A binder for this site on the integrase catalytic domain of human T-cell leukemia virus 3, part of the Gag-Pro-Pol polyprotein, faces mixed chemistry. Greasy side chains and aromatic rings lie beside polar and charged groups, and covering the former without stranding the latter takes a close fit.

The target: RGHAPNDIWQGDVTHLQYKRYKYCLLVWVDTYSGAVSVSCRRKETGSDCVASLLVAISILGKPQNINTDNGAAYLSQEFQQFCNSLAIKHSTHIPYNPTSSGLVERTNGILKTLISKYLLDNHHLPLETAVSKSLWTINHLNVLPSCQKTRWQLHQAQPLPPVPEDTLPP

The starting 68-residue minibinder: SMISAAVRMIRFRYEVANIENLSKEEAEELLRRVRELHKEVRGKSGDYKQFEDELEHYIKEIEKFLAQ

The binder meets the target through its first and third helices. All structures and outcomes here are computed from models of the complex, not measured. Each trial edits the best design so far.

## Trial 1: A6H+S45H

Binder Ala6, in helix 1, rests on target Leu54, while loop residue Ser45 grazes target Glu128. Might two histidines bind more poorly?

Yes, far poorer binding is expected, with no reliable pose. Crowding at position 6 is plausible, but neither edit is tested alone.

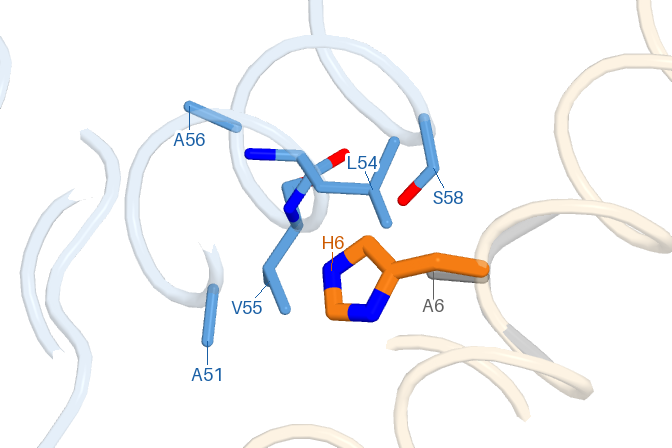
A6H on the earlier pose, with the old side chain gray, the new one orange, and target residues including Leu54 and Ser58 blue. These views use one predicted model apiece and draw its polar contacts as dashes; some don't hold up in repeat predictions, and the text doesn't count them.

## Trial 2: E54R+H57Y

In binder helix 3, Glu54 brushes target Ile59 and His57 has no steady partner. Does E54R+H57Y weaken or strengthen the grip?

It greatly strengthens the predicted grip, and both edits carry forward. Arg54 lies against target Ile59, His140 and Trp152, hydrogen bonding to His140. Tyr57 meets target Trp136 and His140 and hydrogen bonds to Trp152. Broad side chains with polar tips probably suit these rings.

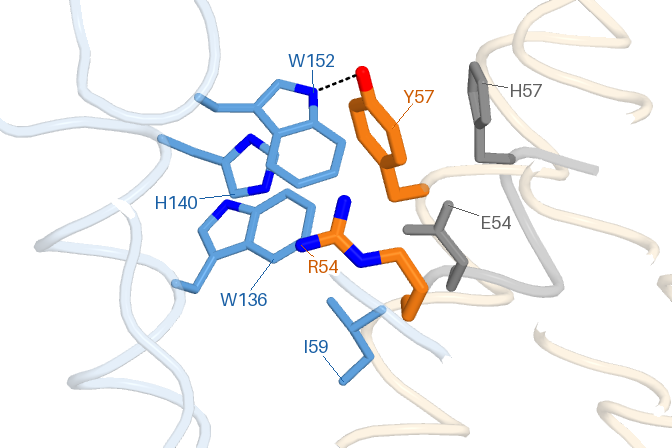
E54R+H57Y beside target Ile59, Trp136, His140 and Trp152.

## Trial 3: I10P+R13H+D47N+Y57L

Binder Ile10 touches target Ile57 and Ser58, Arg13 meets target Leu60 and Gly61, Asp47 bonds to target Ser39 and Arg41, and Tyr57 covers the rings. What affinity change is expected?

A large predicted decrease, in a different pose. His13 moves to target His140 and Trp152, Asn47 forfeits a salt bridge and Leu57 loses contact. Proline may also distort helix 1.

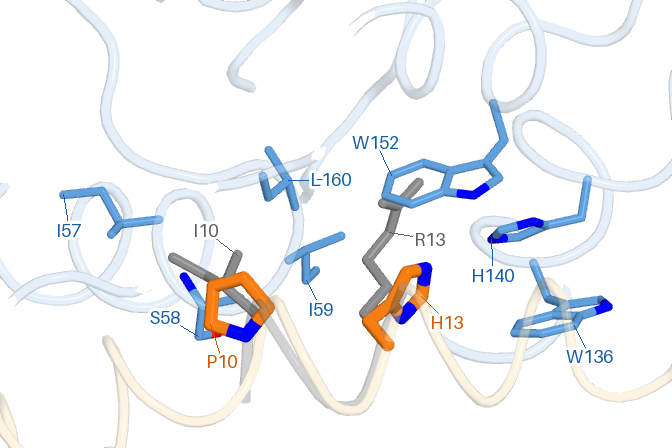
R13H and I10P near target Ser58, His140 and Trp152, with the old binder on the new pose.

## Trial 4: A6D+M9I+R13M+R54I

Binder Ala6 touches target Leu54, Met9 skims target Ser58, and the arginines hydrogen bond to the target's Leu60 backbone and His140. Would binding suffer?

Yes, severely in the prediction, which finds no convincing pose. Lost hydrogen bonds and a charge beside leucine could both contribute.

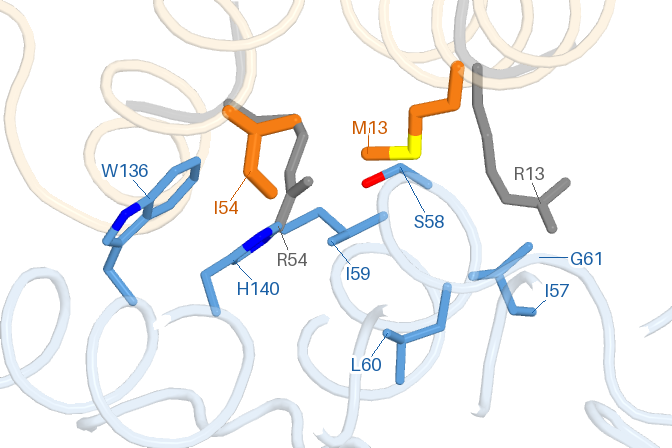
R13M and R54I on the earlier pose, near target Ile59, Leu60 and His140.

## Trial 5: M2D+R54S

Binder Met2 grazes target Val55, while Arg54 spans target Ile59, His140 and Trp152. Should we expect poorer binding?

Yes, much poorer binding is predicted. Asp2 has no lasting contact and Ser54 only brushes target Ile59. Serine seems too short to reach the rings, though Asp2 may share the blame.

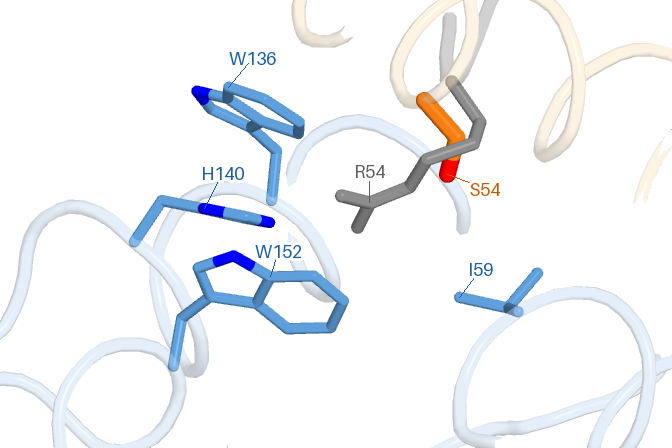
R54S beside target Ile59, His140 and Trp152.

## Trial 6: Y57K

Binder Tyr57 engages target Trp136, His140 and Trp152. Does lysine loosen or tighten the hold?

It loosens the modelled hold sharply. Lys57 finds no stable partner, suggesting that a flexible, charged chain cannot replace tyrosine's flat face and hydroxyl.

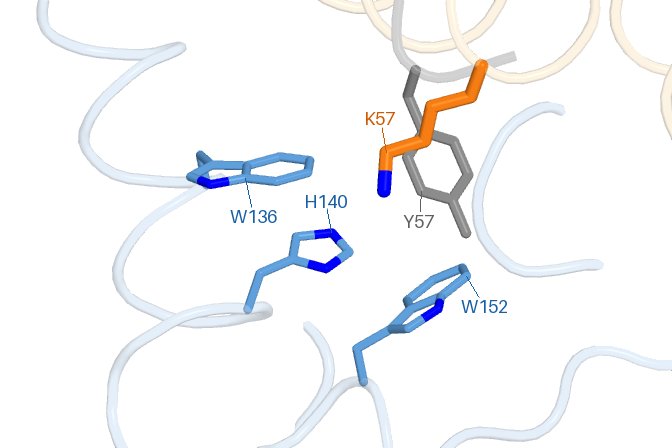
Y57K beside target Trp136, His140 and Trp152.

## Trial 7: R13K

Binder Arg13 lies along target Leu60 and Gly61, bonding to the Leu60 backbone. How should affinity change with lysine?

Predicted affinity falls steeply. The pose shifts, Lys13 bonds to the target's Ile59 backbone, and binder Tyr57 loses target His140 and Trp152. Charge is preserved, so arginine's reach and shape probably matter.

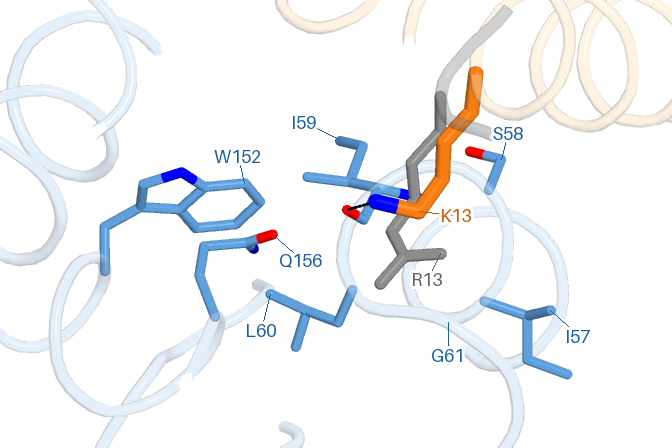
R13K near target Ile59, Leu60 and Gly61.

## Trial 8: I10M

Binder Ile10 sits against target Ile57 and Ser58. Would methionine hurt binding?

No, predicted binding improves, and I10M is kept. Met10 retains both contacts and adds target Leu168, probably through its longer reach. Binder Arg11 gains a salt bridge to target Glu165, although binder Arg13 loses its hydrogen bond.

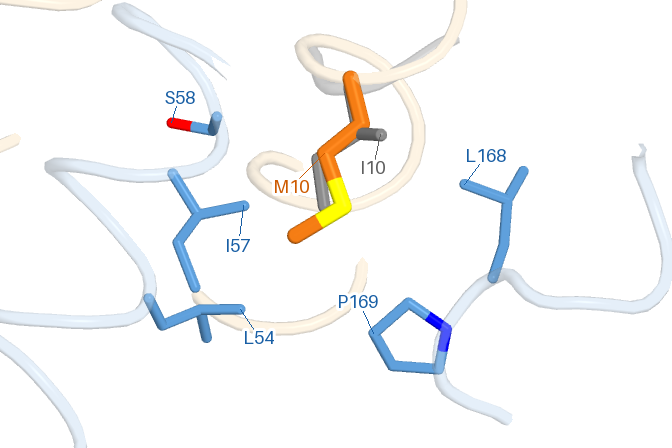
I10M beside target Ile57, Ser58 and Leu168.

## Trial 9: S4D+K60R

Neither binder Ser4, in helix 1, nor Lys60, in helix 3, makes steady contact. Might this variant bind less well?

No, predicted binding is similar, and the edits are dropped. Asp4 stays free and Arg60 merely skims target Trp136, so both positions appear peripheral.

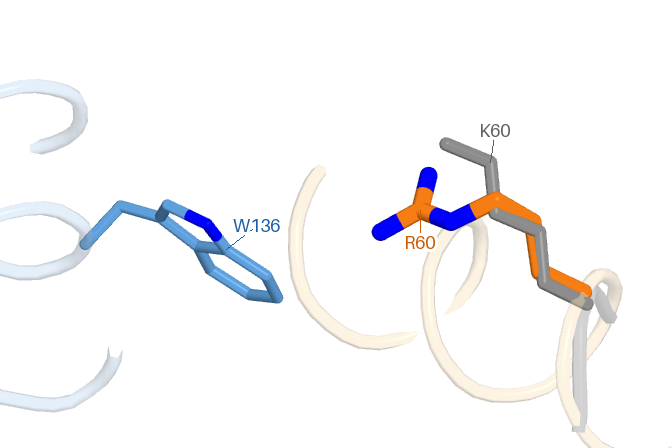
K60R near target Trp136.

## Trial 10: I3Y+G46E+Q50H+F51L

Binder Ile3 brushes target Leu54, and loop residue Gly46 target Glu128. In helix 3, Gln50 bonds to the target's Val38 backbone and Phe51 covers target Val55 and Ile59. Is the grip weakened or strengthened?

It is predicted to weaken greatly, leaving no trustworthy pose. Disturbed helix 3 packing is one possible cause among four edits.

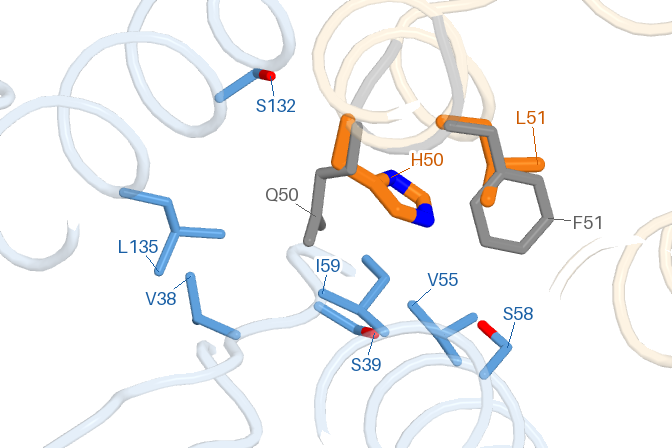
Q50H and F51L on the earlier pose, near target Val38, Val55 and Ile59.

## Trial 11: A6V+M10A+R11Y+F51Y

Binder Ala6, Met10 and Phe51 cover the target helix from Leu54 to Ile59, and Arg11 pairs with target Glu165. What happens to affinity?

A large decrease is expected. Val6 keeps its contact, and Tyr11 and Tyr51 hydrogen bond to the target's Val163 backbone and Ser58, respectively. These bonds may not repay the lost salt bridge and Ala10's meagre packing.

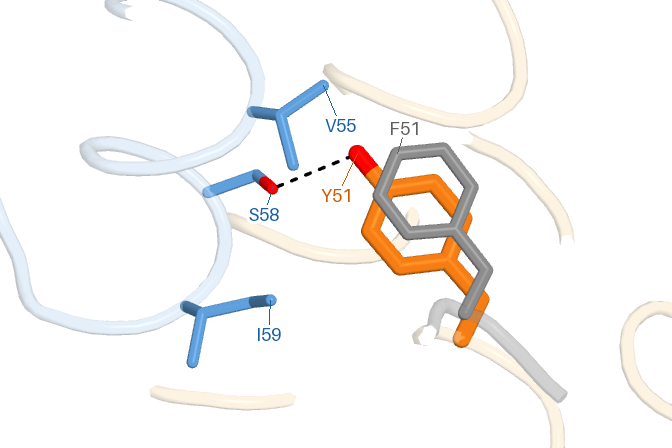
F51Y beside target Val55, Ser58 and Ile59.

## Trial 12: I3V+R11M+G46V+K49A

Binder Ile3 and Gly46 make glancing contacts, Arg11 pairs with target Glu165, and Lys49 touches target Thr129 and Ser132. Would these edits harm binding?

Yes, predicted binding declines and the pose shifts. Val3 settles on target Leu54 and Val46 on target Cys40 and Val131, but Met11 loses contact and Ala49 nearly does. The losses apparently outweigh the added packing.

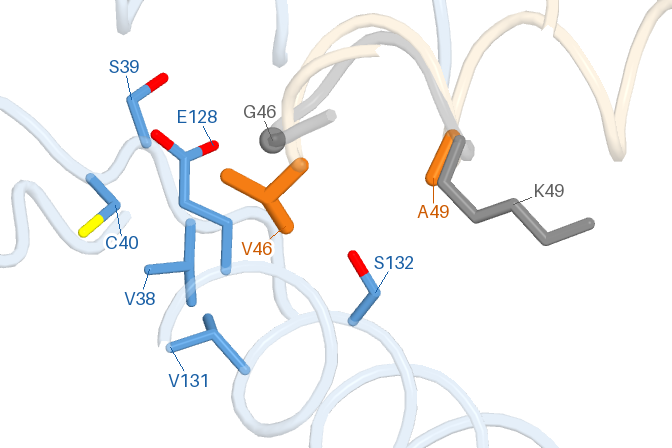
G46V and K49A near target Cys40, Val131 and Ser132, with the old binder on the new pose.

## Trial 13: I3L+Y14R+L22M+K49P

Binder Ile3 grazes target Leu54, Tyr14 touches target Pro162, Lys49 meets target Thr129 and Ser132, and loop residue Leu22 has no partner. Might binding be poorer?

No, it is predicted to improve, and all four edits carry forward. Leu3 rests on target Leu54 and Arg14 on target Val163, while Met22 stays free. Pro49 meets target Glu128, and the backbones of binder Pro49 and Gln50 bond to target Ser132. Proline may steady the start of helix 3, though its contribution is not isolated.

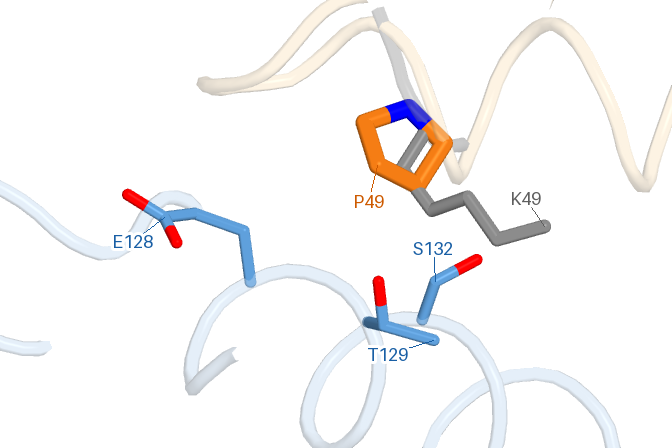
K49P beside target Glu128, Thr129 and Ser132.

## Trial 14: R11Q+R14I+G46H+D53I

Binder Arg11, Arg14, Gly46 and Asp53 meet target Glu165, Val163, Glu128 and Ser132, respectively. Does the hold slacken or tighten?

The modelled hold slackens greatly. Gln11 and Ile14 disengage, His46 adds little, and Ile53 trades a hydrogen bond for packing against target Ser132 and Trp136. Lost polar interactions are a likely cause.

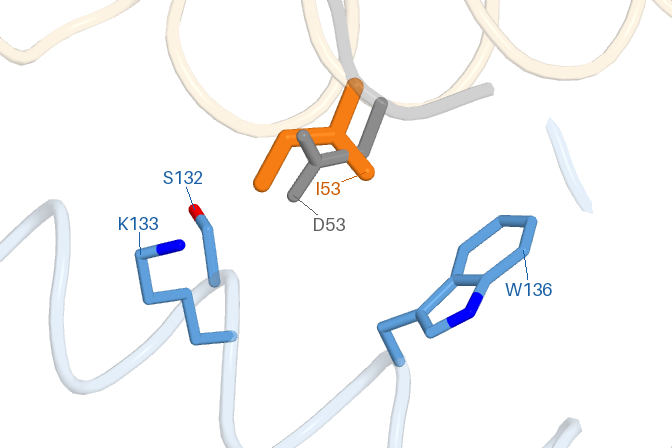
D53I beside target Ser132, Lys133 and Trp136.

## Trial 15: Y57R

Binder Tyr57 contacts target Trp136, His140 and Trp152. What affinity change should arginine bring?

A large predicted drop. Arg57 keeps only target Trp136. Alongside the lysine result, this suggests that tyrosine's ring and hydroxyl fit here better than a long cation.

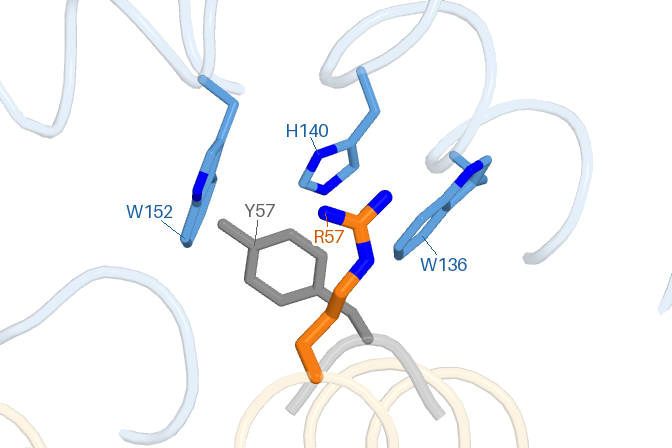
Y57R beside target Trp136, His140 and Trp152.

## Trial 16: F51A

Binder Phe51 covers target Val55, Ser58 and Ile59. Would binding suffer with alanine?

Yes, predicted binding suffers badly, and no dependable pose emerges. Removing the ring probably leaves a gap in the hydrophobic center of the interface.

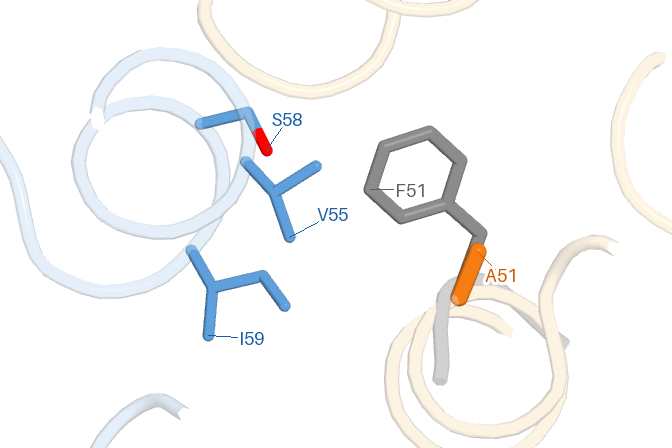
F51A on the earlier pose, beside target Val55, Ser58 and Ile59.

## Trial 17: D47L

Binder Asp47 hydrogen bonds to target Ser39, pairs with target Arg41 and touches target Val55. Is leucine likely to bind less well?

Yes, far weaker binding is expected. The pose shifts and Leu47 makes no lasting contact, presumably because a hydrocarbon cannot satisfy the polar partners.

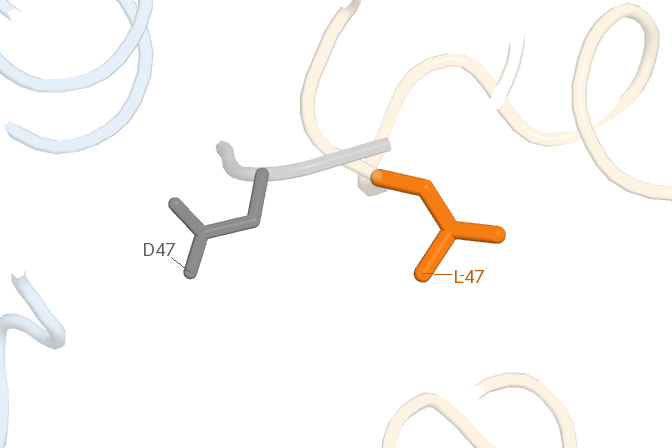
D47L with the old binder on the new pose and no target residue near enough to draw.

## Trial 18: G46Y+P49S

Binder Gly46 skims target Glu128, while Pro49 rests against it and bonds to target Ser132. Does the grip grow weaker or stronger?

Much weaker, by prediction. Tyr46 leans on target Glu128, but both backbone bonds to target Ser132 disappear, as does binder Asp47's bond to target Ser39. Glycine and proline may shape this turn together.

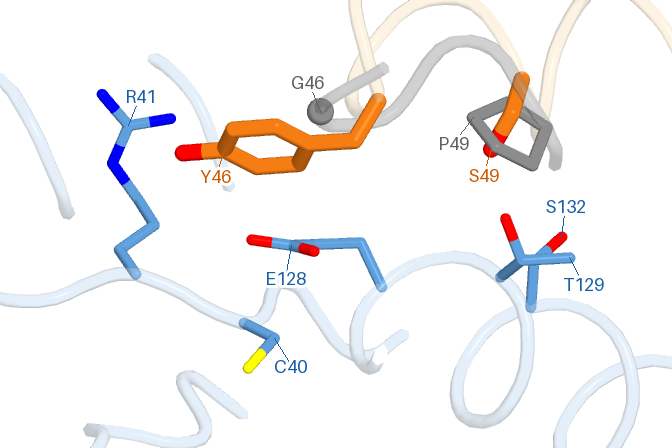
P49S and G46Y near target Arg41, Glu128 and Ser132.

## Trial 19: M10K+R14S+D47E+R54M

Binder Met10, Arg14, Asp47 and Arg54 count target Ile57, Val163, Arg41 and His140 among their respective partners. Which way should affinity move?

Computed affinity drops sharply, with no credible pose. There are no new contacts to explain the loss or single out an edit.

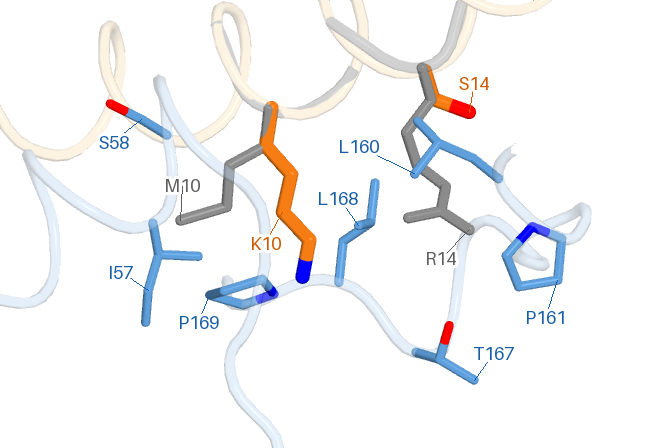
M10K and R14S on the earlier pose, near target Ile57, Ser58 and Leu168.

## What this target wants

The best design overall comes from trial 13. It carries I3L+I10M+Y14R+L22M+K49P+E54R+H57Y and is predicted to bind far better than the start.

Its sequence: SMLSAAVRMMRFRREVANIENMSKEEAEELLRRVRELHKEVRGKSGDYPQFEDRLEYYIKEIEKFLAQ

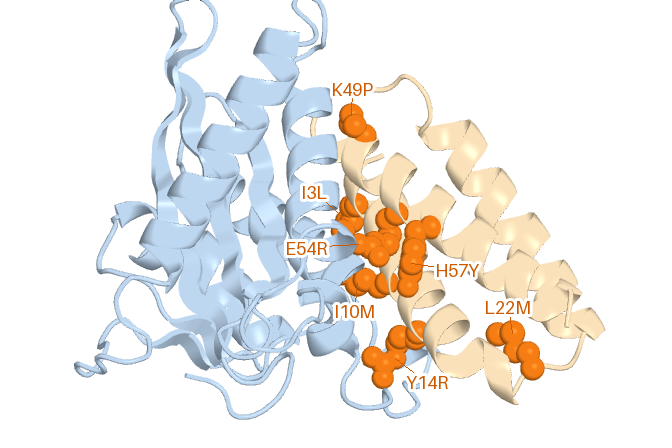
The final complex, with the target pale blue, the binder pale orange and changed side chains as orange spheres.

On binder helix 3, the predictions favor phenylalanine at 51 over target Val55 and Ile59, tyrosine at 57 against target Trp136, His140 and Trp152, and aspartate at 47 facing target Ser39 and Arg41. On helix 1, they favor a long hydrophobic methionine at 10 and arginine at 13 beside target Leu60. Single edits support each choice.

Combined edits offer less direct support for binder Arg54 at the aromatic rings, Arg11 opposite target Glu165, a small Ala6, and Gly46, Pro49 and Gln50 around the start of helix 3.

The predictions argue against shrinking Phe51, putting a cation at 57, making 47 greasy, or treating lysine as a stand-in for Arg13.